# Reading a minibinder interface with a DUF192 protein

The surface this binder covers on the DUF192 domain-containing protein of Paenalcaligenes hominis combines loops rich in aromatic residues, exposed backbone and a hydrophobic N-terminal stretch. Nothing here is measured: every structure and effect is predicted.

Target sequence: MIHLFTGRYSPVFYFLLSLSIFFTVADSFANDSKKIINLELNNYAIYAEIAADDETRAQGLMFREQLAPDSGMLFVFEQPAMPCFWMKNTPLNLSIAFITDKGIITNIESMQAQQLDTHCPTEPVRYALEMEQGWFDGKAQAGDQIHGLTP

Starting 92-residue minibinder: DEEEREYLREVFREAYAAVMLYFAGSRVLPFSRDIMRRYVEALIEYLGLDPEPSEELLDEAIDAFIEYLRNGPGNEEAFERLYRAVRRIKRR

This is the structural model for those sequences.
């Protein structure tokens, strides 16, 4: 399949592409915050690193080779949103739970290391919790409540 | 018809790729309406469509584009929604 470059794309598309680069650079992974929050889900303890600003949310668990037992990352959004996630630059196999502002899990999804398909909440959420793949199995399901989310 | 449909499938796939490049440094893909509106407006211009569609038509195109991004270019239902939304916008 020959890609016909001329005539397929307007200069506006390429302008938007270069503008997009200015807004997406996240260079702070060397200086990640190590703030840990203690959560509880159906009497199981969770030790989650907090990602609560654009920079730490963008980094996520990129380049992480391992997680301690019962440990993960809690993504915190300033207001309800529908953020999708992908496993770009992420060598771990993870599960993600999407969580409403009331602490209710909307859906849980498995995500394979390095895969670029998107995983999205089924309704607006304030939080997403990433744990090692399979952690939620036998411990939680959609509709369950996570406790400890308020600082 | 079928040729136009497949042409639009390729154009939408390229728009998808552009958005994903925009988010290339991030684990999180928020697909905010303000940013996605700019991509939809660029798409409208590229396709030679009315640059000022009604607010209703533009909103549906934005909603359909976000759903397309959320589901990926291989999701036929999301593609169909975006295809129909774009086809409702008049040429020029």
């Amino acid at each position: 399949m020959i890609h016909l470059f001329t005539g397929r794309y307007s200069p506006v598309f390429y302008f938007l592409l270069s503008l997009s680069i200015f807004f997406t650079v996240a260079d702070s992974f060397a200086n990640d915050s190590k703030k840990i929050i203690n959560l509880e889900l159906n009497n199981y303890a969770i030790y989650a690193e907090i990602a609560a600003d654009d920079e730490t949310r963008a980094q996520g668990l990129m380049f992480r080779e391992q997680l301690a037992p019962d440990s993960g990352m809690l993504f915190v959004f300033e207001q309800p949103a529908m953020p999708c996630f992908w496993m770009k630059n992420t060598p771990l196999n993870l599960s993600i739970a999407f969580i409403t502002d009331k602490g209710i899990i909307t859906n849980i999804e498995s995500m394979q290391a390095q895969q670029l398909d998107t995983h999205c909440p089924t309704e607006p959420v304030r939080y997403a919790l990433e744990m090692e793949q399979g952690w939620f199995d036998g411990k939680a399901q959609a509709g369950d409540q996570i406790h400890g989310l308020t600082p | 018809d079928e040729e136009e449909r497949e042409y639009l499938r390729e154009v939408f796939r390229e728009a998808y790729a552009a958005v994903m490049l925009y988010f290339a440094g991030s684990r999180v893909l928020p697909f905010s309406r303000d940013i996605m509106r700019r991509y939809v407006e660029a798409l409208i211009e590229y396709l030679g469509l009315d640059p000022e569609p009604s607010e209703e038509l533009l909103d549906e195109a934005i909603d359909a584009f976000i759903e397309y991004l959320r589901n990926g270019p291989g999701n036929e239902e999301a593609f169909e929604r975006l295809y129909r939304a774009v086809r409702r916008i008049k040429r020029r």

The binder loop from Ser26 to Phe31 lies along target Cys84, Phe85 and Trp86, while the binder's helices add contacts nearby. Each mutant carries substitutions in the parent, meaning the best binder so far.

## The binder loop and surrounding helices

How do Leu29 to Trp, Tyr46 to Val and Asn71 to Asp alter the interaction?

Prediction: It is greatly diminished, with no reliable placement on the target. In the parent, Leu29 rests against target Cys84 and Trp86, and binder Tyr46 hydrogen-bonds to target backbone. Tryptophan may be too bulky, and valine lacks tyrosine's hydroxyl.

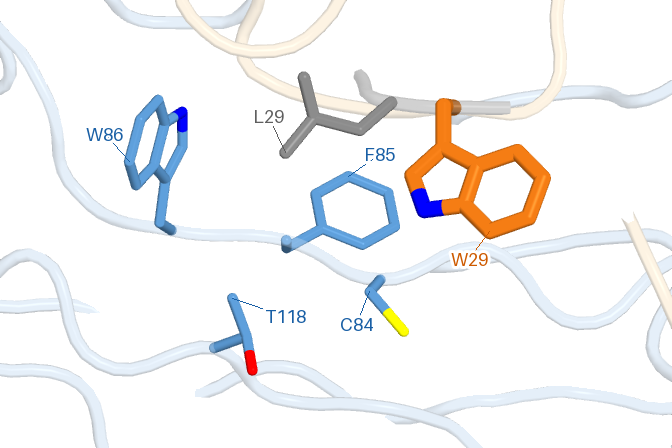
Leu29 to Trp, with the old side chain gray, the new one orange, and target Cys84, Phe85, Trp86 and Thr118 blue. Each close-up shows one of several predicted models, with close polar atoms joined by dashes; the text counts only contacts that most of the models share.

Are Ala15 to Leu, Met20 to Ile and Arg38 to Pro likely to make the binder stickier?

Prediction: No, likely far less sticky, with no convincing bound arrangement. Of these binder residues, only Met20 has a steady partner, target Trp86. Branched isoleucine may fit there poorly.

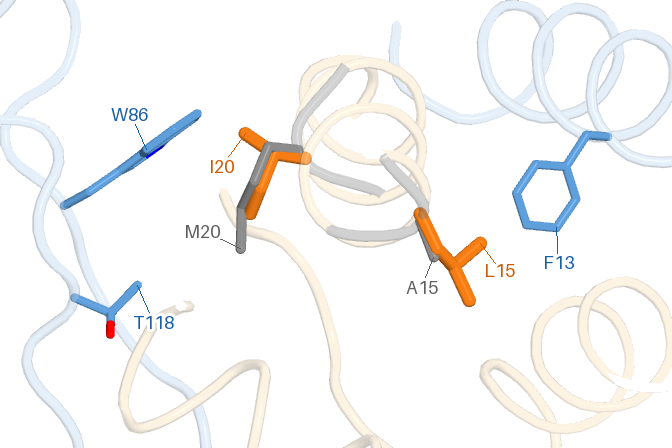
Met20 to Ile and Ala15 to Leu, overlaid on the parent's pose, with target Phe13, Trp86 and Thr118.

Are Tyr7 to Arg, Asp34 to Glu and Arg84 to Glu tolerated without loss of affinity?

Prediction: Yes, and affinity even improves. None of these positions touches the target steadily before or after, so contacts do not explain the gain. This mutant becomes the parent.

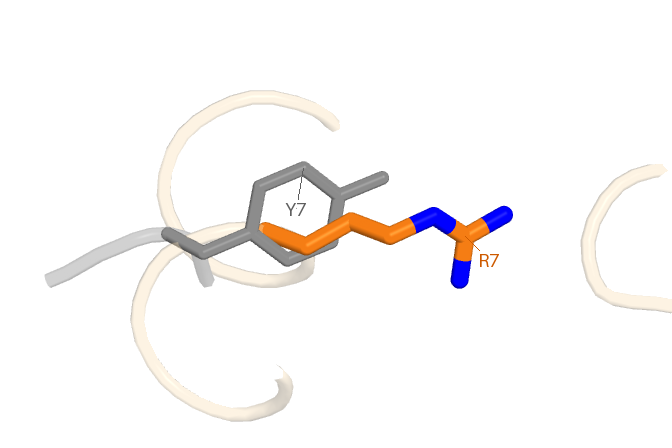
Tyr7 to Arg, with no target residue close enough to draw.

What do Leu21 to Glu, Pro30 to Phe and Arg33 to His do to the interaction?

Prediction: It is enhanced, and all three carry forward. Where proline only grazes the target, phenylalanine lies against target Phe77, Ala81 and Pro83. Covering this nonpolar patch plausibly helps, though the substitution is not tested alone. Binder Glu21 keeps leucine's contact with target Leu17. Elsewhere, binder Leu29 gains target Phe85, while binder Arg70 loses target Met82.

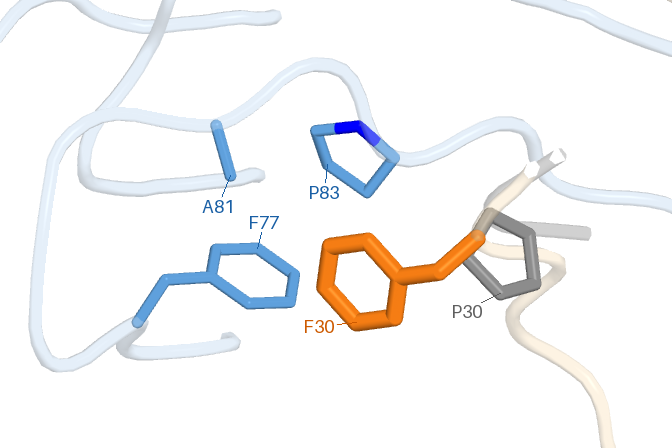
Pro30 to Phe beside target Phe77, Ala81 and Pro83.

## The binder loop and second helix

Are Met20 to Lys, Ser26 to Met and Ala42 to Leu likely to make the binder stickier?

Prediction: No, likely much less sticky. The lysine still meets target Trp86 and adds a hydrogen bond to the backbone of target Leu116, and the new methionine keeps serine's contacts. However, the binder shifts and its Ala24 leaves target Lys88, suggesting a poorer overall fit.

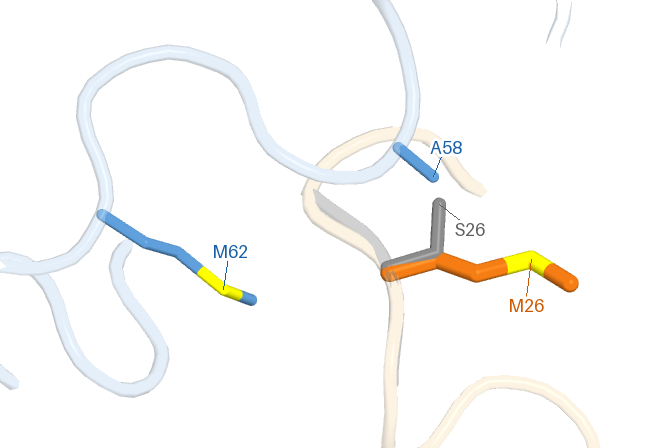
Ser26 to Met beside target Ala58 and Met62.

Does affinity survive Leu29 to Phe, Leu43 to His and Arg70 to Phe?

Prediction: No, much is lost. The binder shifts, its Phe29 trades target Phe85 for Thr118, and its His43 meets target Pro11. Binder Phe70 makes nonpolar contacts but loses the hydrogen bonds to target Thr118 and Pro121, which packing may not replace.

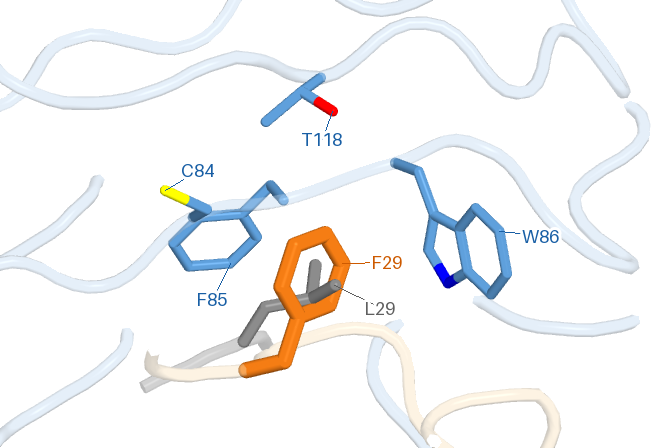
Leu29 to Phe beside target Cys84, Phe85, Trp86 and Thr118.

How do Arg38 to Pro and Tyr39 to Phe alter the interaction?

Prediction: It is enhanced, making this mutant the parent. Removing the hydroxyl ends a hydrogen bond to target Ser20 and leaves the ring brushing target Leu16, while proline makes no steady contact. These losses do not explain the gain, but proline here is evidently acceptable despite its earlier appearance in a poor mutant.

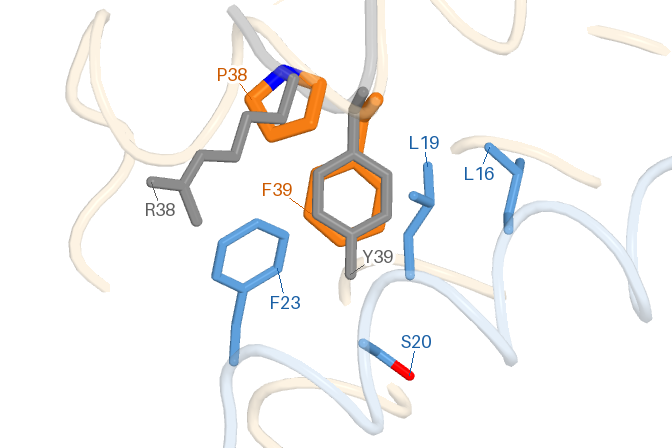
Tyr39 to Phe and Arg38 to Pro near target Leu16, Leu19, Ser20 and Phe23.

## Around target Trp86

Are Glu14 to Leu, Arg27 to Glu and Leu69 to Met likely to make the binder stickier?

Prediction: No, likely less sticky. Binder Arg27 forms a salt bridge with target Glu130. Glutamate preserves the backbone pairing with target Ala58 and Trp86 but brings two negative charges together, a plausible penalty.

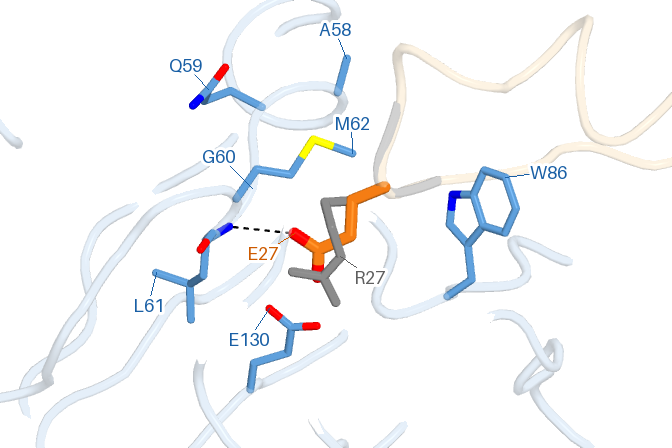
Arg27 to Glu with target Ala58, Met62, Trp86 and Glu130.

Are Leu29 to Phe, Pro38 to Lys and Glu45 to Arg tolerated without loss of affinity?

Prediction: No, affinity falls sharply. Phenylalanine keeps leucine's contacts and adds target Thr118, and the other two positions still have no steady partner. The contacts leave this loss unexplained: touching more does not guarantee a better design.

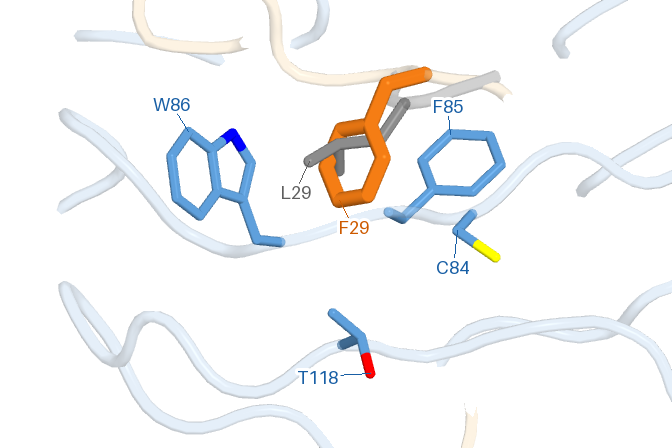
Leu29 to Phe among target Cys84, Phe85, Trp86 and Thr118.

How does the interaction respond to Glu21 to Phe, Arg27 to Ile and Arg70 to His?

Prediction: It is greatly diminished, and the binder's position becomes uncertain. Isoleucine cannot form the salt bridge to target Glu130, and histidine may be too short to reach the backbone of target Pro121.

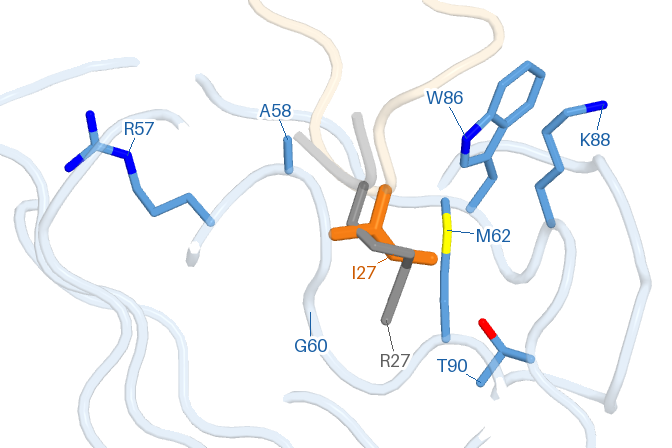
Arg27 to Ile with target Ala58, Met62, Trp86 and Thr90.

Would Leu29 to Trp with Arg70 to His make the binder stickier?

Prediction: No, likely far less sticky, again without a dependable placement. Tryptophan may crowd leucine's site along target Cys84, Phe85 and Trp86, but losing the arginine could matter as much.

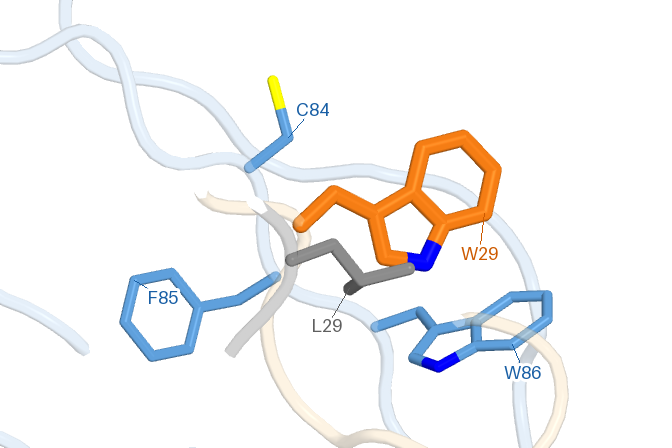
Leu29 to Trp with target Cys84, Phe85 and Trp86.

Is affinity preserved with Glu14 to Gln, Gly25 to Trp and Leu29 to Ala?

Prediction: No, it drops steeply. Alanine keeps the backbone hydrogen bond to target Cys84 but no longer packs against that residue or target Phe85, so it may be too small. The tryptophan only skims the target, and the binder shifts.

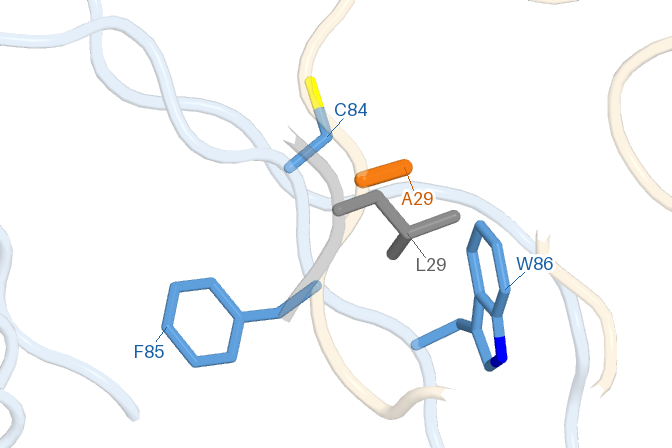
Leu29 to Ala beside target Cys84, Phe85 and Trp86.

## Around target Cys84 and Thr118

How do Glu10 to Gln and Arg70 to Asn alter the interaction?

Prediction: It is greatly diminished. Asparagine merely brushes target Cys84, giving up arginine's packing against target Cys120 and hydrogen bonds to target Thr118 and Pro121. Binder position 10 has no steady contact either way, so the shorter reach at position 70 is the likelier cause.

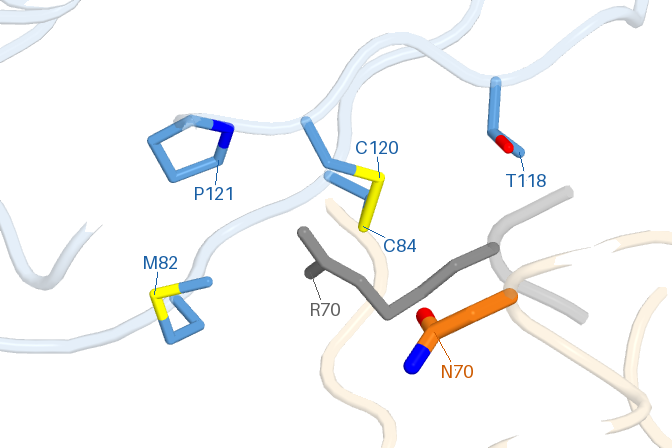
Arg70 to Asn with target Cys84, Thr118, Cys120 and Pro121.

Are Glu10 to Asn and Phe31 to Trp likely to make the binder stickier?

Prediction: No, likely much less sticky. Phenylalanine sits against target Cys84, whereas tryptophan hardly meets it. Binder Leu29 also loses target Phe85 and binder Ala24 loses target Lys88, suggesting that the larger ring unsettles the loop.

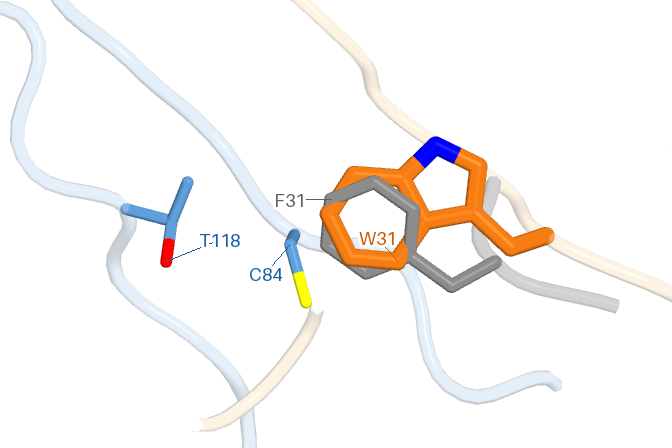
Phe31 to Trp near target Cys84 and Thr118.

## The target's Met62 patch and N-terminal stretch

Are Arg27 to Leu, Phe39 to Tyr and Glu45 to Pro tolerated without loss of affinity?

Prediction: No, the loss is large. Leucine keeps the backbone pairing and finds new packing, but forfeits the salt bridge to target Glu130. Tyrosine restores the hydrogen bond to target Ser20 without rescuing the mutant. Proline may also strain the binder's second helix.

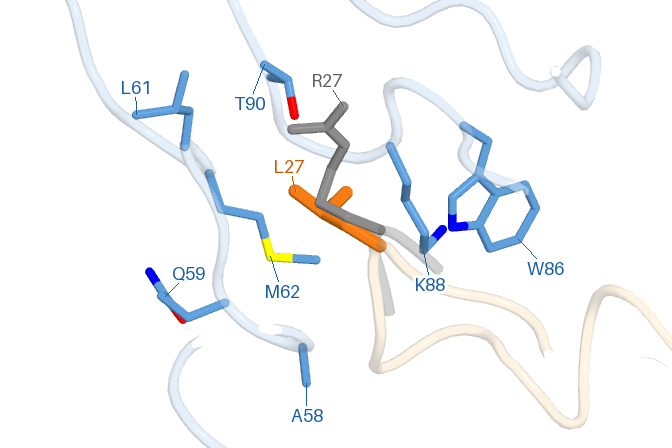
Arg27 to Leu with target Gln59, Met62, Trp86 and Lys88.

What do Glu14 to Ile, Phe39 to Leu and Glu45 to Trp do to the interaction?

Prediction: It is diminished. Binder Glu14 and Phe39 lightly touch the target's N-terminal stretch, and none of the replacements makes steady contact. Such faint contacts offer only a tentative explanation.

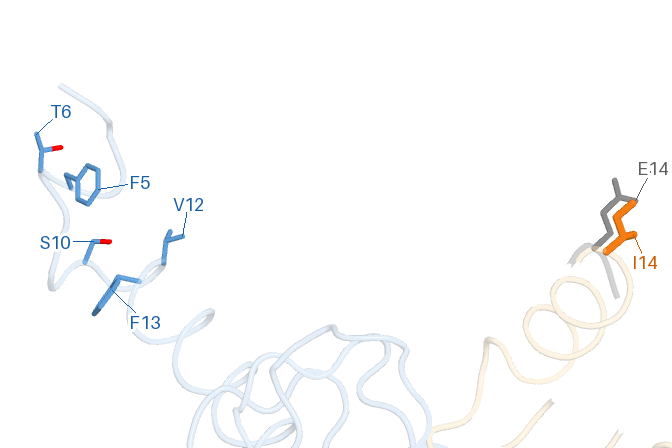
Glu14 to Ile near target Phe5, Ser10, Val12 and Phe13.

Are Gly25 to Val and Ser26 to Met likely to make the binder stickier?

Prediction: No, likely far less sticky. Both positions keep their contacts, but binder Ala24 loses target Lys88, as in the other Ser26 to Met mutant. The loop may need small residues here to hold its shape.

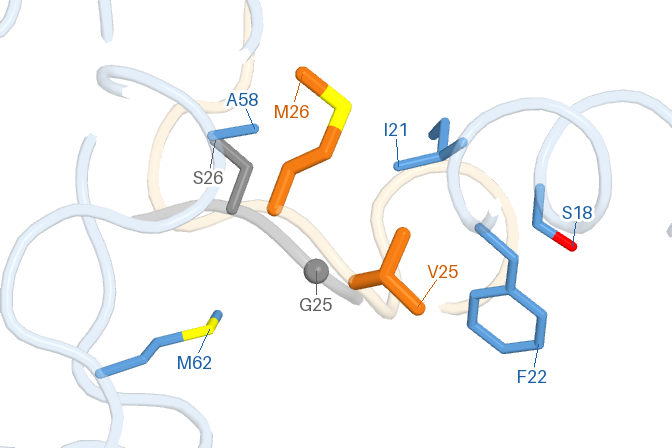
Ser26 to Met and Gly25 to Val with target Ile21, Phe22, Ala58 and Met62.

## The whole interface

The best design is predicted to be far better than the start. It carries Tyr7 to Arg, Leu21 to Glu, Pro30 to Phe, Arg33 to His, Asp34 to Glu, Arg38 to Pro, Tyr39 to Phe and Arg84 to Glu.

Final sequence: DEEERERLREVFREAYAAVMEYFAGSRVLFFSHEIMRPFVEALIEYLGLDPEPSEELLDEAIDAFIEYLRNGPGNEEAFERLYEAVRRIKRR

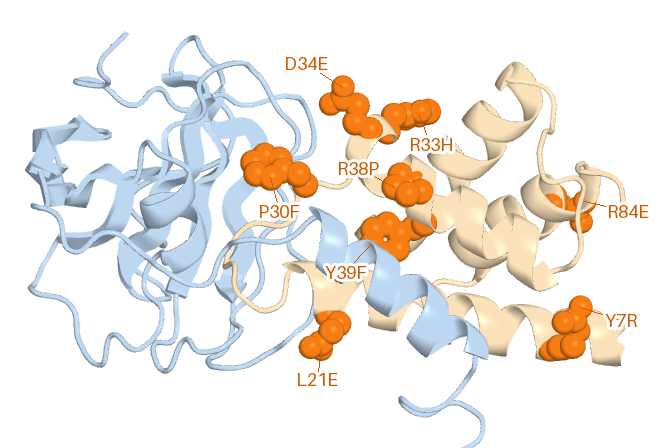
The final complex, with the target pale blue, the binder pale orange and side chains that differ from the start as orange spheres.

The predictions favor a binder loop that pairs its backbone with target Ala58, Cys84 and Trp86. Within that loop, they favor a long, positive Arg27 facing target Glu130, a medium-sized nonpolar Leu29, and aromatic Phe30 and Phe31 against target Phe77 and Cys84, respectively. Binder Val28, never varied, nestles among target phenylalanines. Outside the loop, the favored binder keeps flexible Met20 against target Trp86 and long Arg70 reaching the backbone of target Pro121.

The predictions disfavor replacing binder Arg27 or Arg70, enlarging or shrinking its Leu29, and adding bulk at its positions 25, 26 or 31. Because every mutant combines substitutions, each of these preferences remains an inference.